Student: A proline juts from a loop just past a helix rich in lysine and arginine, in the middle of this site on Defence against restriction A C-terminal domain-containing protein.

The target sequence is: MEWNYYDTMITVSGDCPVERGMVPPEKKNGRSKPGIEYDLVYNQPYEYTQEELLFQTYVRHKEIPESELAERGDEIRERFFSKPMPCLRASMLPKKYGWGLHFNAEGKVALIPRESEEYDRLTAGGEDELRILAAMRNNREKKA

The starting minibinder, 64 residues long, is: NGPEAYREAFLELKQQAPGMSEAELRSRLRAIMRAAYEADPEEPFNEAEFEEIFEEVLQMLLQQ

The predicted pose of the binder on its target:
Amino acid sequence: MEWNYYDTMITVSGDCPVERGMVPPEKKNGRSKPGIEYDLVYNQPYEYTQEELLFQTYVRHKEIPESELAERGDEIRERFFSKPMPCLRASMLPKKYGWGLHFNAEGKVALIPRESEEYDRLTAGGEDELRILAAMRNNREKKA
Amino acid sequence: NGPEAYREAFLELKQQAPGMSEAELRSRLRAIMRAAYEADPEEPFNEAEFEEIFEEVLQMLLQQ
């Protein structure tokens, strides 16, 4: 199963509640998954593949000590990816906070605010090489 | 059998999902994922967190 996207734009969900890229809210007691994802990708565009981002977010969200990662990181990573897990189409960044996710030819991701000219250009089509996928919807599928 | 068995079961379920009722898919996915997540010795099982992850994976299979 492929964990990475290449030459792909994940657009905001059809029911994304905001019209522009928003910084995920801060938490006093720890960092949220979308906050961690935002910090990693916003500050280092095109540095992480989906697989790398998923793992780095997990490590930070669970607050796994660096010493433990240095000694057992390969084992921790293997166990993390052995379980079925959501892809970035399920991320709150495109679902709730207005960020498109653009993956380049190397599979590296950057945040593209939905209100930006770049977002409009990427989603306008005309590039058969760029795959467009919507983020998952927030609401139940059948008006339930 | 561990980690590889859970991955194999999930891939089989993913292949079968288009022809399966949502209720059956939900039941079988929950069983596979619960077994996989409860077996991880490095992470205490959290029911609420599991249910969030489970629902996201279920929607992925339903929206594939």

How do they meet?

Tutor: That proline, target P84, lies against binder helices 1 and 2. The binder's acidic loop faces target K62, R72 and K83, and helix 3 covers target M85 and P86. All structures here are predicted, and each outcome comes from comparing computed interfaces, not from measurement.

Student: The first step is M60→Y, in binder helix 3. The methionine rests against target P86, C87 and M136. What happens?

Tutor: Predicted binding hardly changes, so the parent sequence stays. Tyrosine finds no lasting partner, which suggests the methionine's contacts are dispensable.

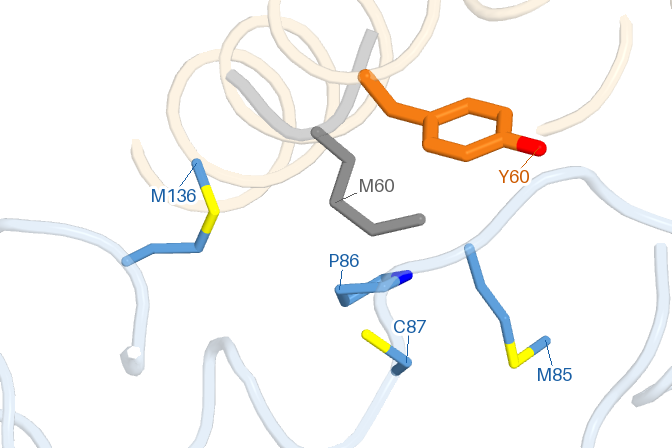
M60→Y near target P86, C87 and M136, with the old side chain gray, the new one orange and target residues blue. Dashes in these pictures mark polar contacts in a single prediction; the description keeps to bonds found in a majority of the models.

Student: What about E56→D, where helix 3 touches target P86?

Tutor: It is expected to help and is carried forward. Aspartate still touches P86, while binder Q63 gains a backbone hydrogen bond to target R89. The shorter acid may let the helix settle better.

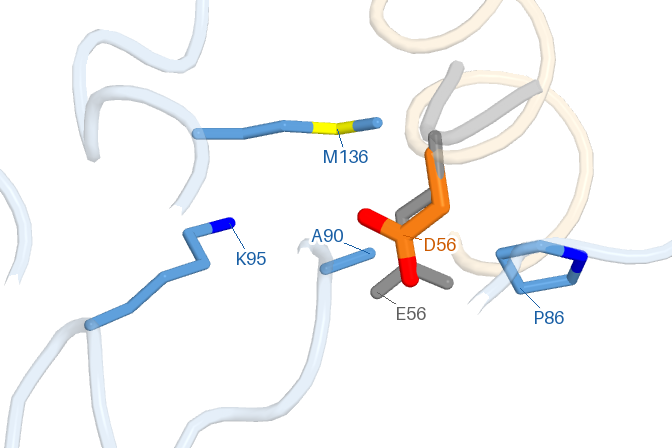
E56→D beside target P86, A90 and K95.

Student: In the binder's loop, E42 forms a salt bridge with target R72 and leans on R79. How does E42→F fare?

Tutor: It outperforms by a wide margin in silico and joins the parent sequence. The ring lies against target R72, E75, I76 and R79. Isoleucine and the carbon stems of those charged residues probably offer it a greasy surface.

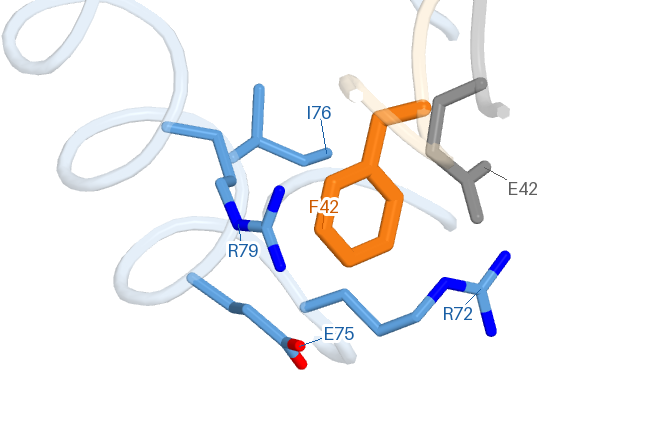
E42→F among target R72, E75, I76 and R79.

Student: Q63→R replaces a helix 3 glutamine that touches target M136, R137 and R140 and hydrogen-bonds to the R137 backbone.

Tutor: That is expected to hurt, so glutamine stays. Arginine holds no stable contact, perhaps because the target's own arginines repel it.

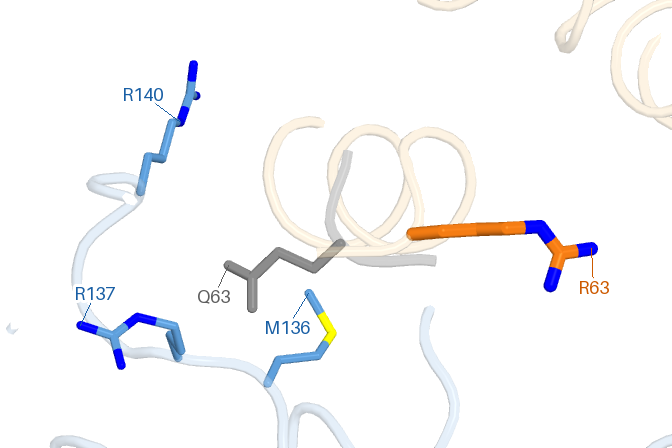
Q63→R near target M136, R137 and R140.

Student: And E49→P? This helix 3 glutamate pairs with target K62.

Tutor: By the model, the variant is less likely to bind. The salt bridge goes, as does binder E43's packing against K62. Proline, lacking a backbone NH, may also unsettle the helix.

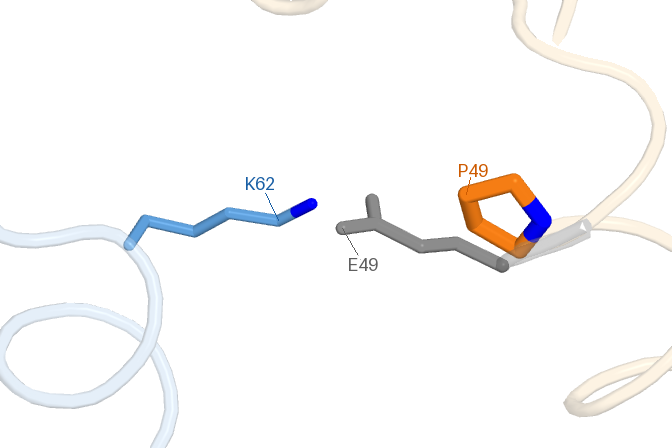
E49→P opposite target K62.

Student: Binder L62, late in helix 3, rests on target R140. What does L62→E do?

Tutor: It underperforms in silico. Glutamate makes no lasting contact despite the nearby positive charge. The binder shifts and its F10 leaves target P84, which may explain the loss.

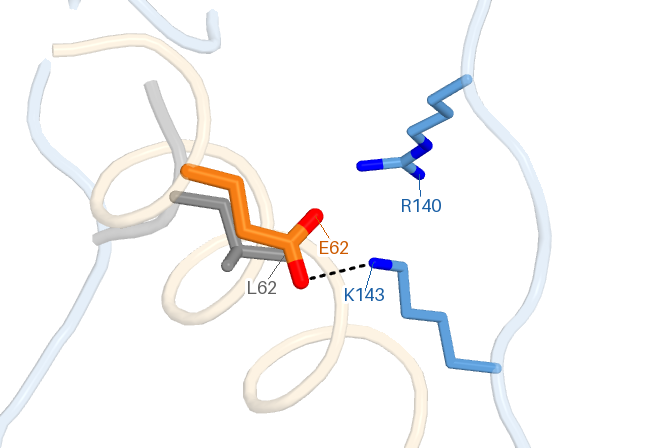
L62→E near target R140 and K143.

Student: Q63→E returns to the glutamine lying against target M136, R137 and R140.

Tutor: This substitution is expected to help, and the parent sequence takes it. Glutamate forms a salt bridge with target R89, while binder Q59 picks up target M136 and the R137 backbone. Negative charge seems to suit this arginine-rich corner.

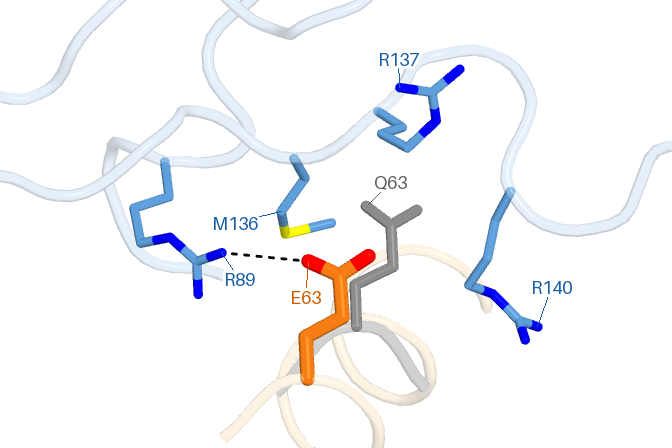
Q63→E with target R89, M136, R137 and R140.

Student: E22→K reverses a helix 2 charge that pairs with target R140. Does it matter?

Tutor: The model sees little difference, and glutamate remains. Lysine only grazes target E141 and K143, but binder D56 now pairs with R140, possibly compensating.

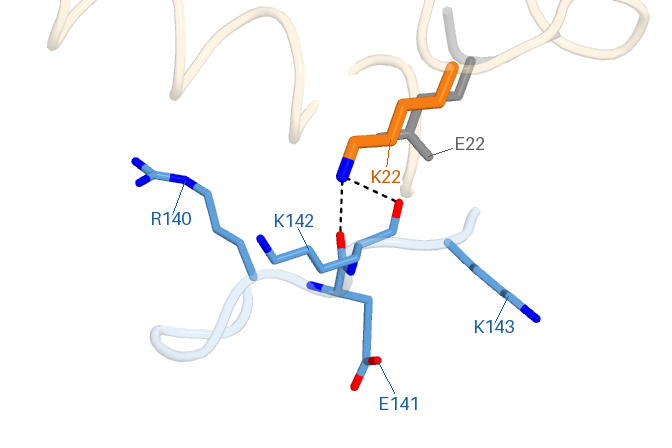
E22→K near target R140, E141 and K143.

Student: How about E63→D, shortening the acid paired with target R89?

Tutor: It comes out level in silico and is not adopted. Aspartate makes the same salt bridge, so charge appears to matter more than reach.

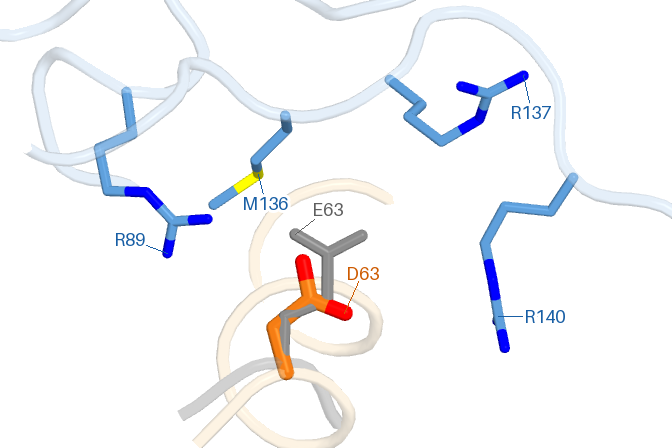
E63→D beside target R89 and R137.

Student: F42→Q removes the loop's ring from target R72, E75, I76 and R79.

Tutor: Binding becomes less likely, by the model. Glutamine touches only I76 and R79, and binder A39 loses its backbone hydrogen bond to R79. A flexible amide probably covers this surface less well.

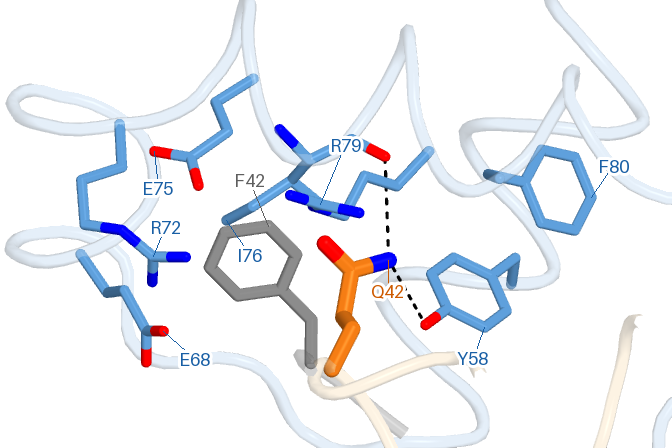
F42→Q among target R72, E75, I76 and R79.

Student: In helix 3, V57 sits on target M85 and P86. What comes of V57→M?

Tutor: No real change is expected, so valine stays. Methionine keeps both contacts and reaches target P84 too, but the extra reach seems to add little.

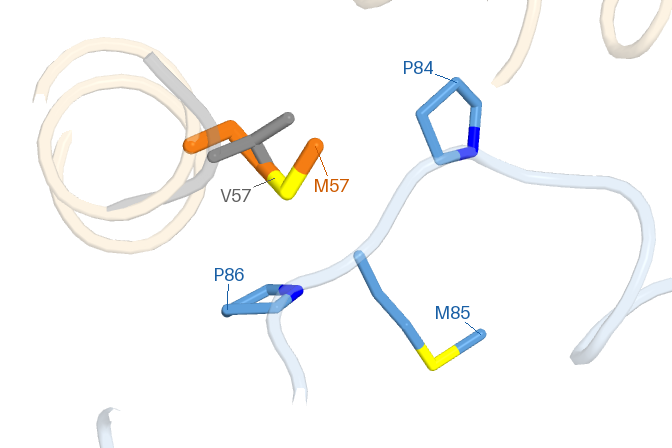
V57→M over target P84, M85 and P86.

Student: Y6→T/F10→W/E22→Y/L62→Q spans all three helices. Binder Y6 brushes target S82, F10 rests on target P84, E22 pairs with target R140, and L62 grazes that arginine.

Tutor: The set underperforms badly in silico and is dropped. T6 sits against S82 and W10 against P84, but Y22 and Q62 have no stable partners. Binder Y37 and D40 also stop packing against target P84 and K83, respectively. The central contacts may be loosened, though no single substitution can be blamed.

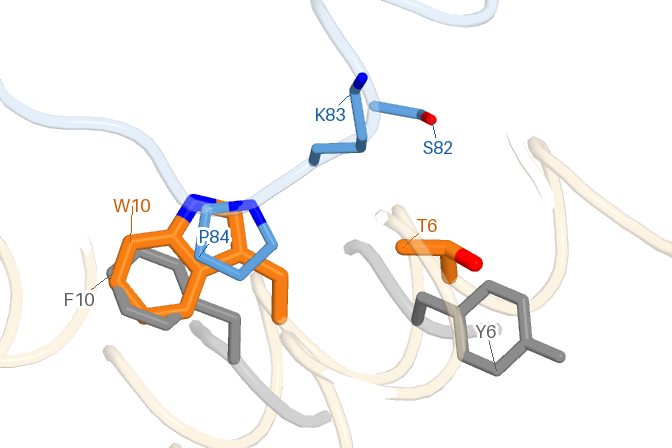
F10→W and Y6→T near target S82, K83 and P84.

Student: What about R7→V/F42→R/E49→W/Q59→V? In helix 1, R7 skims target M1, F81 and S82. F42 covers the patch around target I76, E49 pairs with target K62, and Q59 meets target M136, R140 and the R137 backbone.

Tutor: Together they are expected to hurt. V7 touches S82 and V59 keeps M136 and R140, but W49 loses the salt bridge. R42 pairs with target E68 while crowding the like charge of target R72. Any of these could contribute.

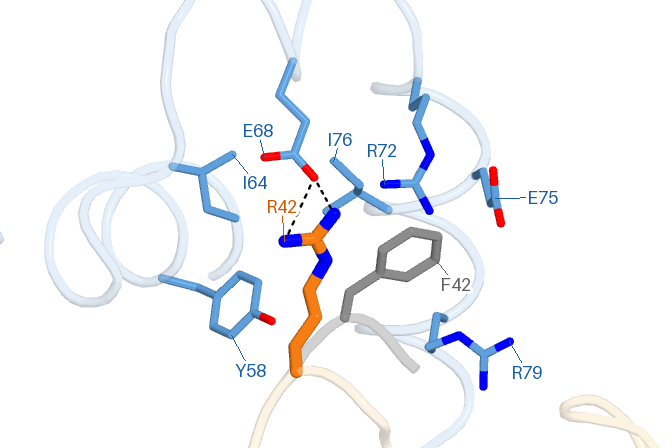
F42→R among target E68, R72, I76 and R79.

Student: V57→S puts a small polar residue where valine meets target M85 and P86.

Tutor: That design is less likely to bind, by the model. Serine only skims them, and binder D56 loses target A90. Since methionine is tolerated, the position probably needs some nonpolar bulk.

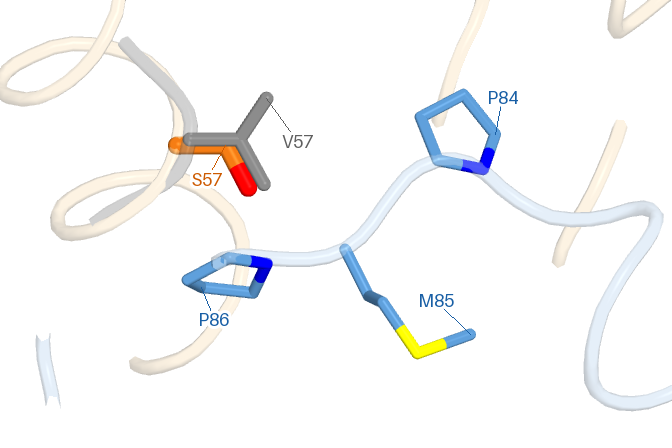
V57→S over target P84, M85 and P86.

Student: And F42→Y, adding a hydroxyl to the ring on target R72, E75, I76 and R79?

Tutor: The two perform alike in silico, and phenylalanine remains. Tyrosine keeps those contacts and adds a hydrogen bond to E75, so the ring itself seems to do the work.

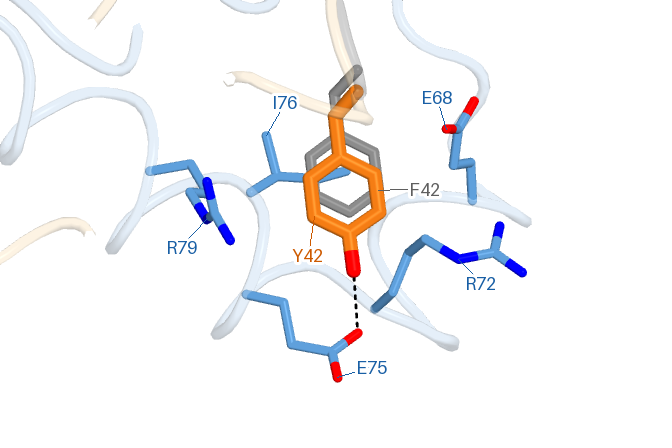
F42→Y among target R72, E75, I76 and R79.

Student: Next door, binder E43 hydrogen-bonds to target Y58, lies against Y58 and K62, and pairs with K62 and K83. What does E43→D bring?

Tutor: It outperforms the parent sequence in silico and is kept. Aspartate retains both salt bridges and still touches Y58, without the hydrogen bond. A shorter side chain may hold the charge more firmly, but the contacts alone don't explain the gain.

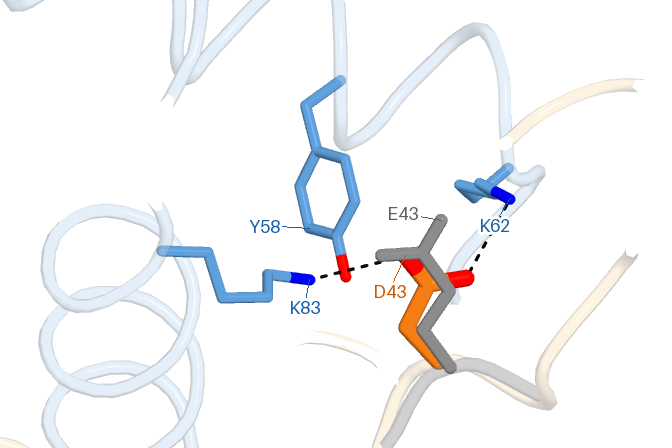
E43→D with target Y58, K62 and K83.

Student: Consider N1→Q/Y6→N/F10→Y/A39→S. The binder's terminal N1 has no regular partner, Y6 brushes target S82, F10 touches target M1 and P84, and A39 in helix 2 makes a backbone hydrogen bond to target R79.

Tutor: The model makes this combination more likely to bind, and all four carry forward. Q1 gains a backbone hydrogen bond to R79, N6 hydrogen-bonds to S82, Y10 stays on P84, and S39 keeps its backbone bond. Binder R7 also pairs with target E78. The added polar contacts plausibly help, but the credit cannot be divided.

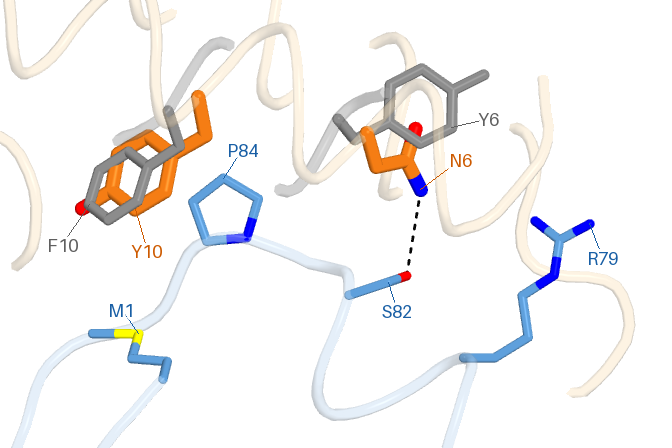
F10→Y and Y6→N near target M1, R79, S82 and P84.

Student: What does F42→R do alone, replacing the ring on target R72, E75, I76 and R79?

Tutor: It is expected to hurt, so the ring stays. Arginine touches I76 and pairs with target E68, but sits close to positive R72 and R79. Binder Q1, N6 and S39 lose their hydrogen bonds to the target. Repulsion and lost packing probably outweigh the new salt bridge.

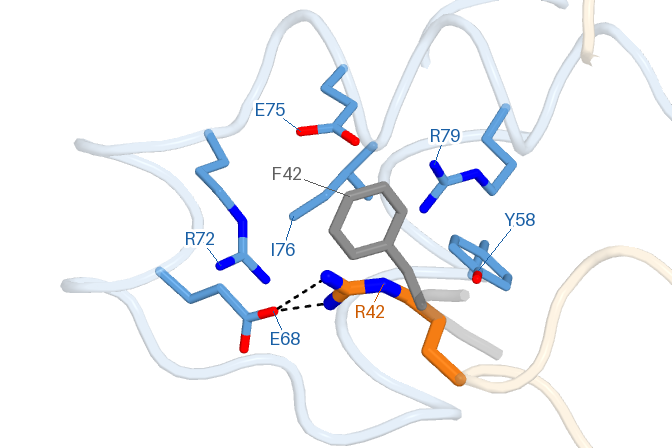
F42→R with target E68, R72, I76 and R79.

Student: Which design comes out best overall?

Tutor: The one carrying N1→Q/Y6→N/F10→Y/A39→S/E42→F/E43→D/E56→D/Q63→E. It far outperforms the start in silico, and its interface is predicted with confidence.

Its sequence is: QGPEANREAYLELKQQAPGMSEAELRSRLRAIMRAAYESDPFDPFNEAEFEEIFEDVLQMLLEQ

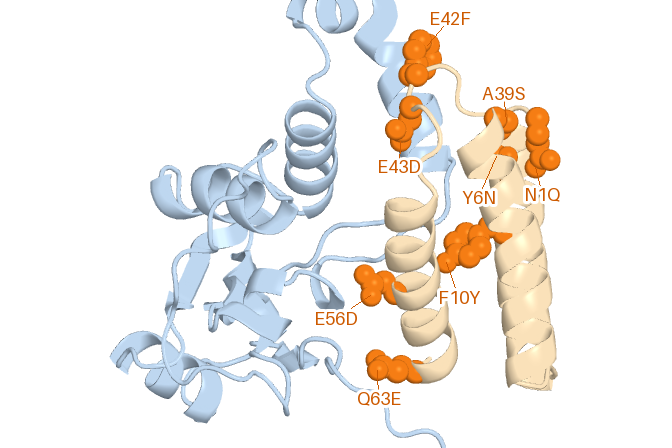
The final complex, with the target pale blue, the binder pale orange and side chains that differ from the start as orange spheres.

Student: So what does this target want from a binder?

Tutor: Above all, the predictions favor an aromatic ring at binder position 42, phenylalanine or tyrosine, spread over target I76 and its charged neighbors. They favor aspartate at 43 between target K62 and K83, aspartate at 56 beside target P86, and either acid at 63 facing target R89. Position 57 does well with valine or methionine against target M85 and P86.

In the modelled complex, binder Y10, M33 and Y37 surround target P84, though Y10 is supported only as a group with Q1, N6 and S39. The predictions disfavor glutamate, glutamine or arginine at 42, arginine at 63, serine at 57, glutamate at 62, and proline in place of the salt-bridging glutamate at 49.